# Shaping a Nanobody Against TsaE

The target is the tRNA threonylcarbamoyladenosine biosynthesis protein TsaE from Candidatus Spechtbacteria.

Target sequence: MRYISLSVGETKKFAAELVKKNYPSKKGALVFGLVGELGAGKTHFAQGAAVALGIKRNITSPTFVLMKKYGISSGELKMMYHIDCYRLDSVRDILDLGWSKIILDRRNVVFVEWAEKIKSILPRDTILIFIKDLGGEKREITID

Starting nanobody, numbered sequentially along the chain: EVQLVESGGGLVQAGGSLRLSCVASGIITDDNLLAWYRQPPGNERDWVATIYQDYIDYADSVKGRFTVSRDNAKNTLYLQMNSLEPEDTATYYCWDNNDRIWGQGTLVTVSS

Predicted structure:
């Protein structure tokens, strides 16, 4: 439920373990919602998860493009979707990306930064992750 | 947990129309993200239409022929299918995104 990370490395390791623990999802794509202040470590969390999924490419925040996707070549997974709602004007922009199709497919893993902005279209079984900056590289990570 | 039950399927000639219904056991509001999917014989489920508040979108293959709508007072999602083609033959399912549940499906067969 609550975890104190002392470094970026610990944050990434925690993310990796969380993804492995929760995969595979039973109802569709595994969906994580990342909530926290600007610079709280949401992108580092997604990077740690991506490494656990075997993604070799650098994971960068899609703040200005809304969504980036990364192919997964291991196991039964197909794609990791990384969505950043920081600049989102309307949930319709997420729907236009094919949201329903993305989250239906059990072969997808989805990370949504600033997930509170699209709360109304998140599946109820979304794993919400709250990241609070404690100074330096320390973070408080709460799973709801 | 909400259950979804589709009805209205059947045999129809090409060029005909059918109206499918999906009744939810629980309350549906405008905040429910709902969709229709279809599974042609021997194939995977394909997206047909999505409705969320006043947002509506359709697969290219059905645009102009199908209309999705809902009646929240009746907890019902509808799919009006016009100008049906044999390629529309499939089992049709409704989907509730919030709880990620399927209905059991209703079979539509379009004869040439």
């Amino acid at each position: 439920m609550r975890y104190i990370s002392l470094s970026v490395g610990e944050t990434k390791k925690f993310a990796a373990e969380l993804v492995k623990k929760n995969y595979p999802s039973k109802k569709g794509a595994l969906v994580f919602g990342l909530v926290g202040e600007l610079g709280a470590g949401k992108t580092h969390f997604a990077q740690g998860a991506a490494v656990a999924l075997g993604i070799k490419r650098n994971i960068t925040s899609p703040t200005f493009v809304l969504m980036k996707k990364y192919g997964i070549s291991s196991g039964e997974l197909k794609m990791m979707y990384h969505i950043d709602c920081y600049r989102l004007d309307s949930v319709r922009d997420i729907l236009d990306l094919g949201w329903s199709k993305i989250i239906l497919d059990r072969r997808n893993v989805v990370f949504v930064e600033w997930a509170e902005k699209i709360k109304s279209i998140l599946p109820r079984d979304t794993i919400l992750i709250f990241i609070k900056d404690l100074g330096g590289e320390k973070r408080e990570i709460t799973i709801d | 947990e909400v259950q979804l039950v589709e009805s209205g399927g059947g045999l129809v000639q090409a060029g005909g129309s059918l109206r499918l219904s999906c009744v939810a056991s629980g309350i549906i509001t405008d905040d429910n993200l709902l969709a229709w999917y279809r599974q042609p014989p021997g194939n995977e489920r394909d997206w047909v239409a999505t409705i969320y508040q006043d947002y509506i979108d359709y697969a290219d293959s059905v645009k102009g022929r199908f209309t999705v709508s809902r009646d929240n007072a009746k907890n019902t999602l509808y799919l009006q299918m016009n100008s049906l083609e044999p390629e529309d033959t499939a089992t049709y399912y409704c989907w509730d995104n919030n709880d990620r549940i399927w209905g059991q499906g209703t079979l539509v067969t379009v004869s040439s």

All structures and binding effects described here are computed, not measured in a laboratory.

## CDR3 beside target residues I103, L104 and R124

The first candidate, N97A, is predicted to help binding. In the binder's CDR3, N97 hydrogen-bonds to the backbone of target I121, whereas alanine only grazes target I103 and P123. Binder W47 and W95 gain contacts along the target helix at S100, K101 and I103, although binder L33 loses target I121. The smaller side chain may let the nanobody settle against this helix. N97A enters the baseline.

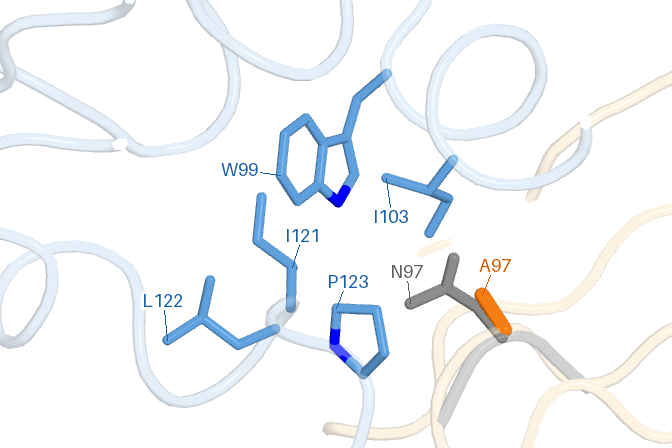
N97A, with the old side chain gray, the new one orange, and target W99, I103, I121, L122 and P123 blue. Dashes in these pictures mark polar contacts in a single prediction; only those that persist from model to model count as bonds in the text.

With D99G, the modelled complex seems just as tightly bound, so the baseline stands. Glycine gives up the salt bridge to target R124, but binder D96 forms one with the same arginine, which may compensate.

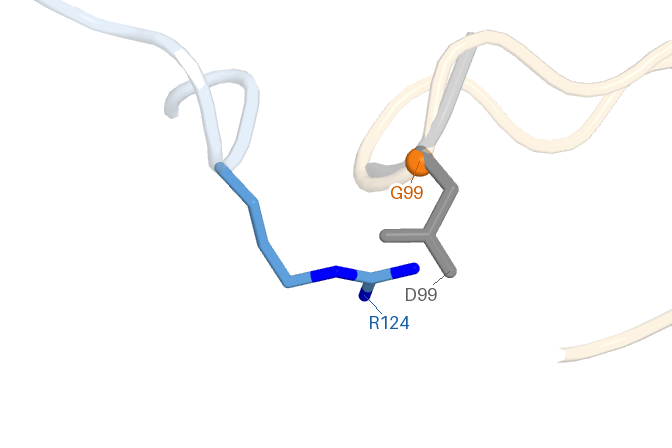
D99G beside target R124.

The W95I variant is predicted to bind better and becomes the baseline. The binder's tryptophan spans target S100, I103 and L104, while isoleucine retains only L104. Binder Y55 gains hydrogen bonds to the backbone of target L95 and D96, and binder A97 reaches target L104, though binder L33 and W102 lose contacts. A compact hydrophobic residue perhaps seats the binder better.

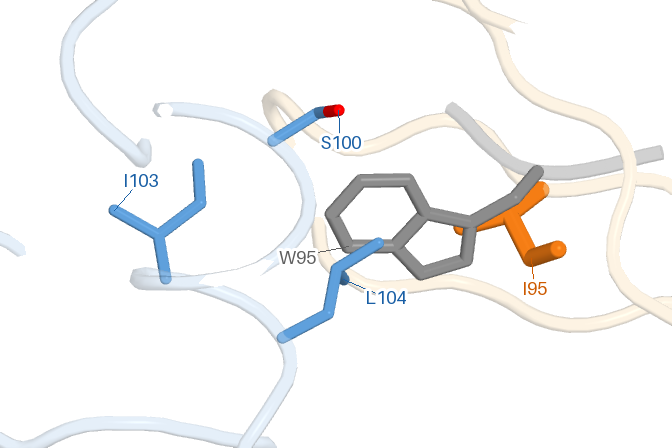
W95I with target S100, I103 and L104.

A97G neither helps nor hurts computed binding and is set aside. Alanine rests against target L104, whereas glycine merely brushes target I103 and P123, suggesting that the methyl group contributes little.

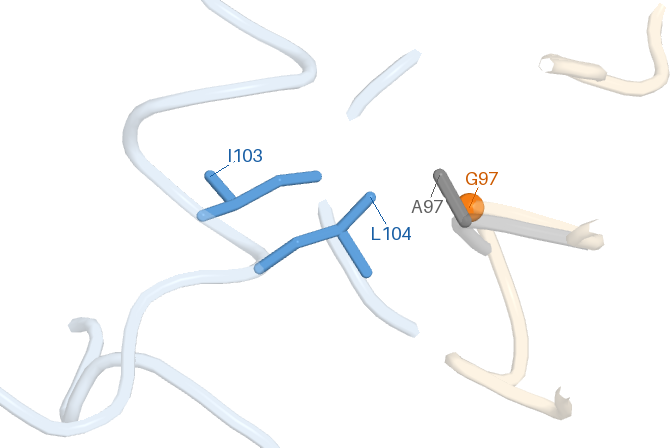
A97G near target I103 and L104.

## CDR2 and CDR3 around the target's S120 loop

With Y52I/N98M, predicted binding seems about as tight, and neither mutation is kept. In CDR2, isoleucine holds target L95 but loses the tyrosine's contact with target I121 and hydrogen bond to S120. In CDR3, methionine trades a hydrogen bond to the target S120 backbone for packing along S120, I121 and L122. The effects may cancel, or both may be small.

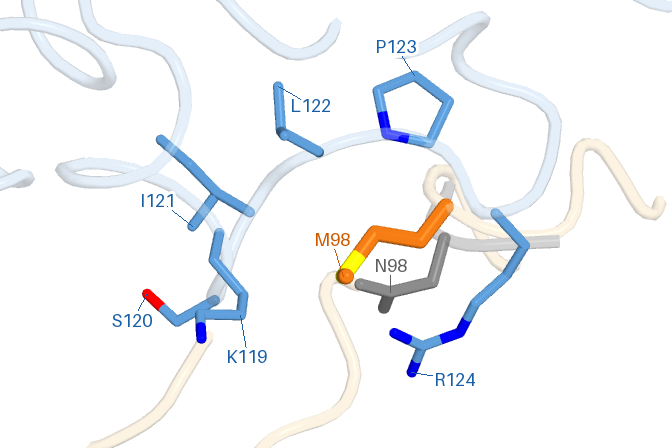
N98M with target residues K119 through R124.

The Y52F variant brings no predicted gain or loss, and the baseline stays. Phenylalanine cannot hydrogen-bond to target S120, but its ring lies against that residue and target L95 and I121. The hydroxyl appears dispensable.

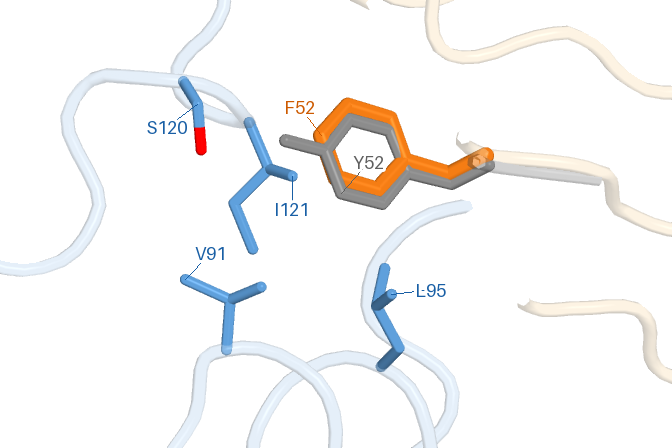
Y52F among target V91, L95, S120 and I121.

A97Y/D99Q is predicted to hurt binding severely and is dropped. Tyrosine extends the alanine's contact with target L104 to S100 and I103, while glutamine touches target R124 without a salt bridge. Despite some new packing elsewhere, binder T50 loses its hydrogen bond to target S100, and binder Y55 loses those to the target backbone. The bulky ring may displace CDR2 from the helix, although neither mutation is tested alone.

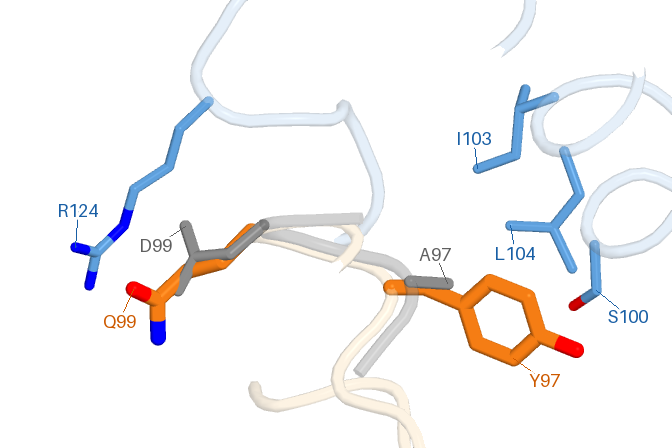
A97Y/D99Q with target S100, I103, L104 and R124.

With N98Q/R100L, the modelled complex seems as tightly bound as the baseline, which is retained. Glutamine preserves the asparagine's hydrogen bonds. Leucine stays against target K27 and G28 but loses the arginine's other contacts, including a salt bridge to target D125 and hydrogen bonds to the backbone of A29 and I103. The contacts do not explain why this costs so little.

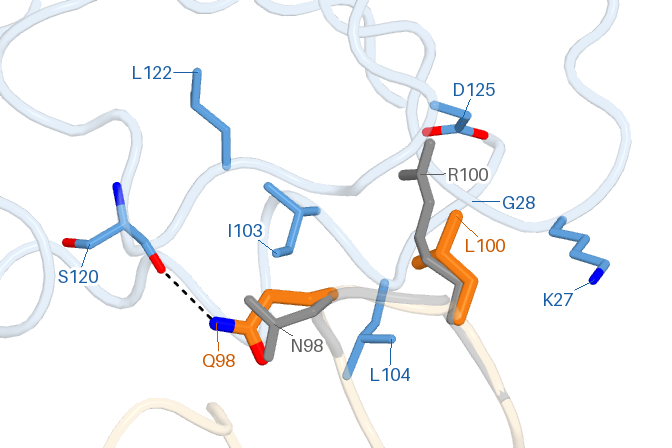
N98Q/R100L with target K27, G28, I103, L104, S120, L122 and D125.

The D99W variant shows no computed gain or loss and is not kept. Tryptophan leans on target R124 in place of the salt bridge, again suggesting that this binder position needs no negative charge.

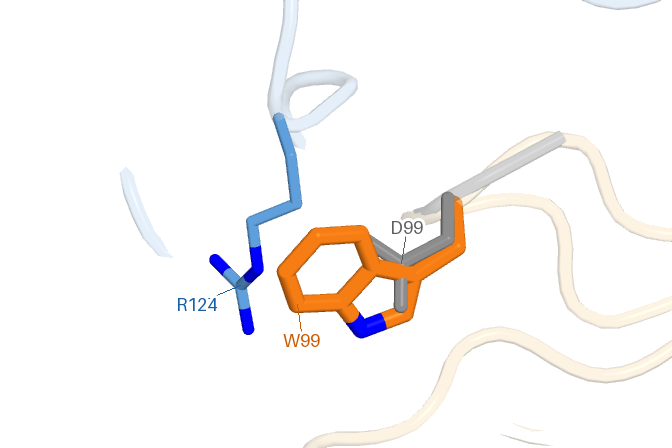
D99W beside target R124.

## CDR1 and CDR2 near target R92 and L95

L33F, in CDR1, is expected neither to help nor to hurt binding and is left out. Phenylalanine turns glancing contacts with target L95, W99, S100 and I121 into firm ones, and binder Y37 gains hydrogen bonds. However, binder T50 and Y55 lose hydrogen bonds, and binder D57 nears the like-charged target D96, possibly offsetting the gains.

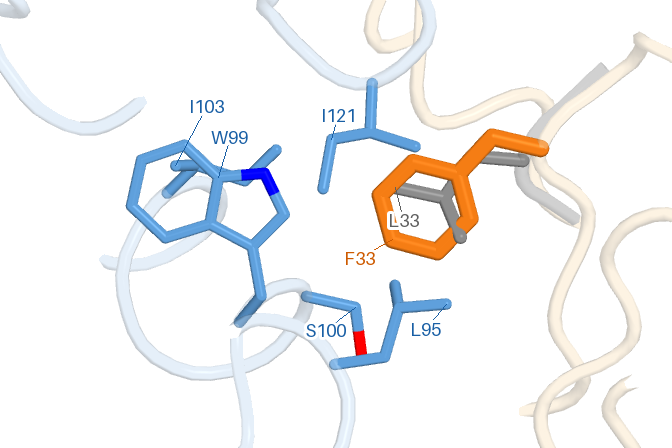
L33F among target L95, W99, S100, I103 and I121.

With D54W/N98M, the predicted complex seems just as tightly bound, leaving the baseline in place. Tryptophan forfeits the salt bridge to target R92 and finds no lasting partner, while methionine again lies along target S120, I121 and L122. Since both pairs containing N98M are neutral, the salt bridge may matter little.

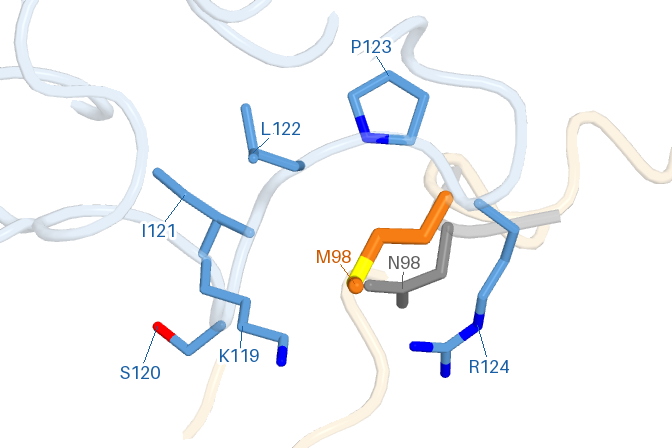
N98M alongside target residues K119 through R124.

The D54E/Y55S variant is predicted to bind worse and is dropped. Glutamate fails to keep the salt bridge to target R92. Serine only skims target R92 and L95, losing the tyrosine's packing and its hydrogen bonds to target L95 and D96. Because the previous candidate tolerates losing the bridge, the missing ring is the likelier cause, though it is not isolated.

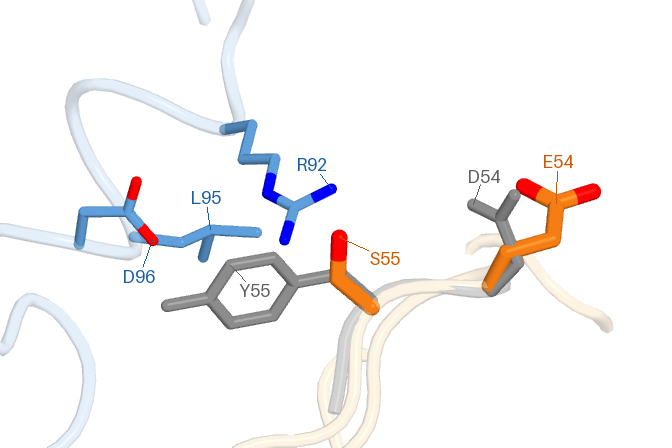
D54E/Y55S with target R92, L95 and D96.

## CDR3 between the target's helix and loop

A97V/N98R helps computed binding, and both mutations join the baseline. Valine reaches target S100 and I103 in addition to the alanine's partner, L104. Arginine keeps the asparagine's hydrogen bonds, adds others to the backbone of target K119 and L122, and stretches along the loop, despite the nearby positive charge of target R124. Valine plausibly fills space without crowding, and arginine suits exposed backbone carbonyls, but their contributions cannot be separated.

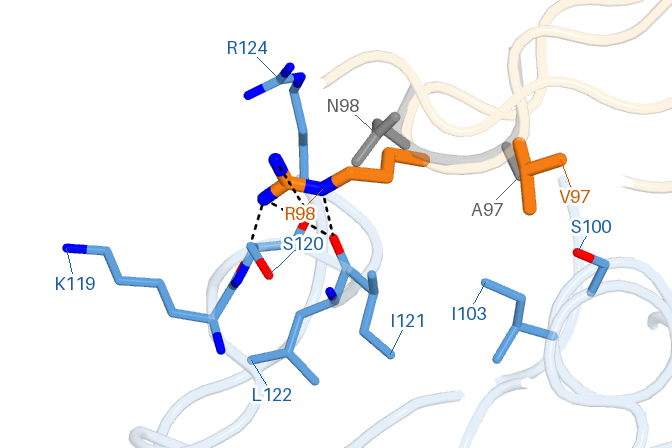
A97V/N98R with target S100, I103, K119, S120, I121, L122 and R124.

## The target's helical face from R92 to L104

With Y55F, the modelled complex seems no tighter or looser, so tyrosine stays. Phenylalanine loses the hydrogen bonds to target D96 but lies against it and still covers target R92 and L95. The ring seems to matter more than the hydroxyl.

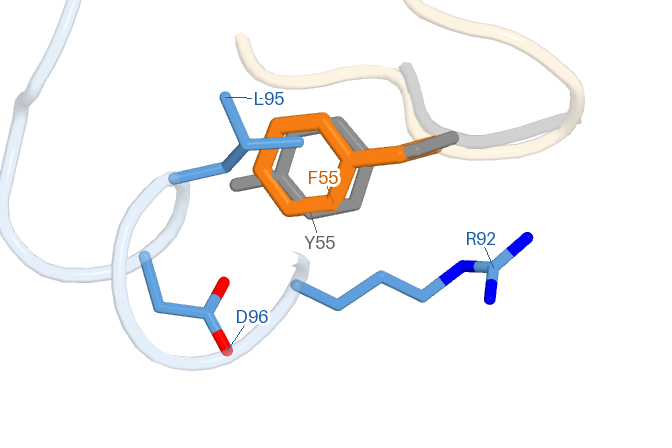
Y55F with target R92, L95 and D96.

The L33F variant, made on the current baseline, again offers no predicted gain or loss and is set aside. Leucine contacts target I121, and phenylalanine adds target L95, W99 and S100. The contacts leave the lack of benefit unexplained.

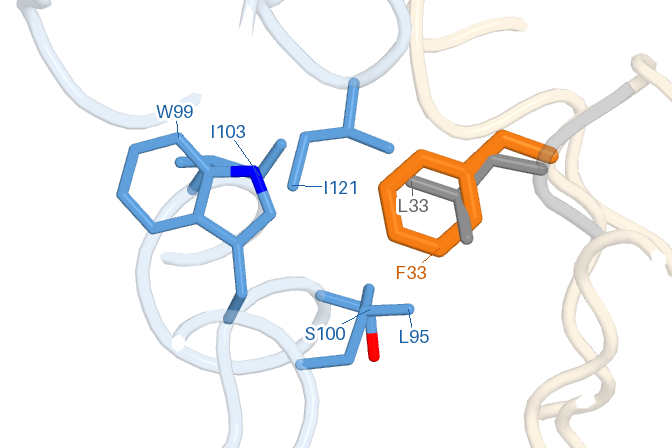
L33F with target L95, W99, S100, I103 and I121.

Y55F/I95V neither helps nor hurts predicted binding and is not adopted. Phenylalanine again exchanges hydrogen bonds for packing at target D96. Valine, like isoleucine, meets target L104, so a smaller β-branched residue appears sufficient.

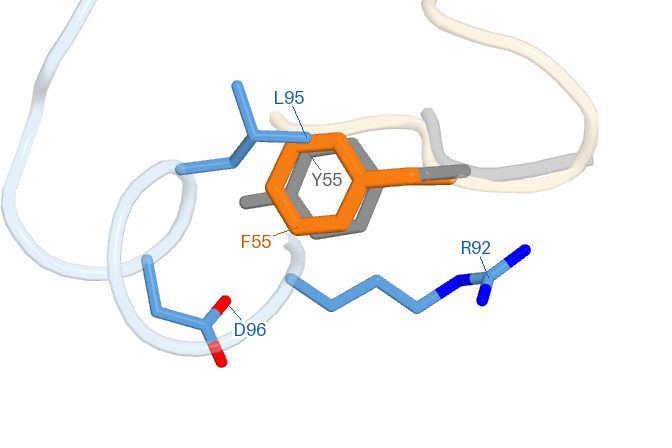
Y55F beside target R92, L95 and D96.

With D54G/I95L, the modelled complex seems more loosely bound, and the pair is dropped. Binder D54 has no stable target contact in this baseline, and glycine only grazes target R92. Leucine retains the isoleucine's contact with target L104. The contacts do not explain the loss, which could reflect a more flexible CDR2 or leucine's different branching.

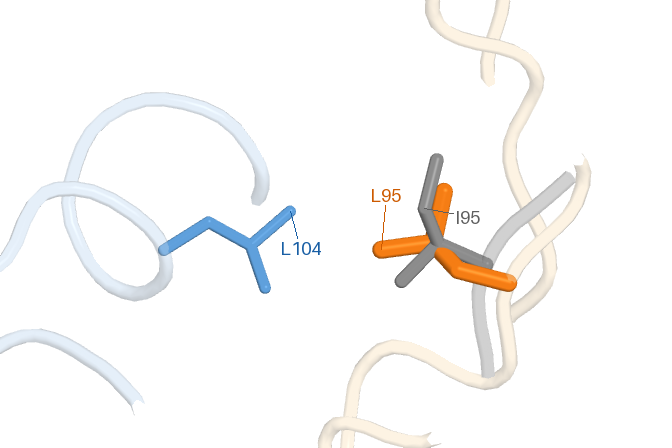
I95L beside target L104.

## The whole interface

The best design carries W95I/N97V/N98R. It is predicted to bind far better than the starting nanobody, and its interface is modelled with confidence.

Final sequence: EVQLVESGGGLVQAGGSLRLSCVASGIITDDNLLAWYRQPPGNERDWVATIYQDYIDYADSVKGRFTVSRDNAKNTLYLQMNSLEPEDTATYYCIDVRDRIWGQGTLVTVSS

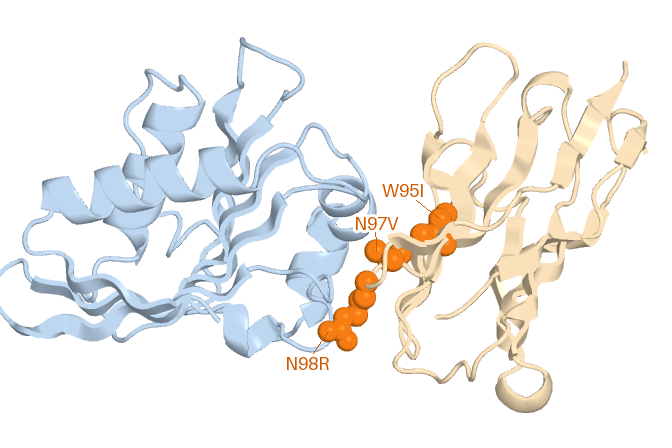
The final complex, with the target pale blue, the binder pale orange and the side chains of W95I/N97V/N98R as orange spheres.

The predictions favor a CDR3 that fits the target helix at S100, I103 and L104 while holding the target loop from K119 to R124. At binder position 95 they favor isoleucine over tryptophan, with valine tolerated. Position 97 suits a small nonpolar residue, and does best as valine paired with R98, which hydrogen-bonds to the loop's backbone.

In CDR2, the predictions support an aromatic ring at binder position 55, against target R92 and L95. The hydroxyls of binder Y52 and Y55 each appear optional. Binder positions 33, 52, 99 and 100 accept the substitutions seen in the neutral candidates, and neither extra packing nor an individual salt bridge reliably improves computed binding.

The combinations to avoid are A97Y/D99Q above all, then D54E/Y55S and D54G/I95L. By inference, the main hazards are a bulky ring at binder position 97 and the loss of one at position 55.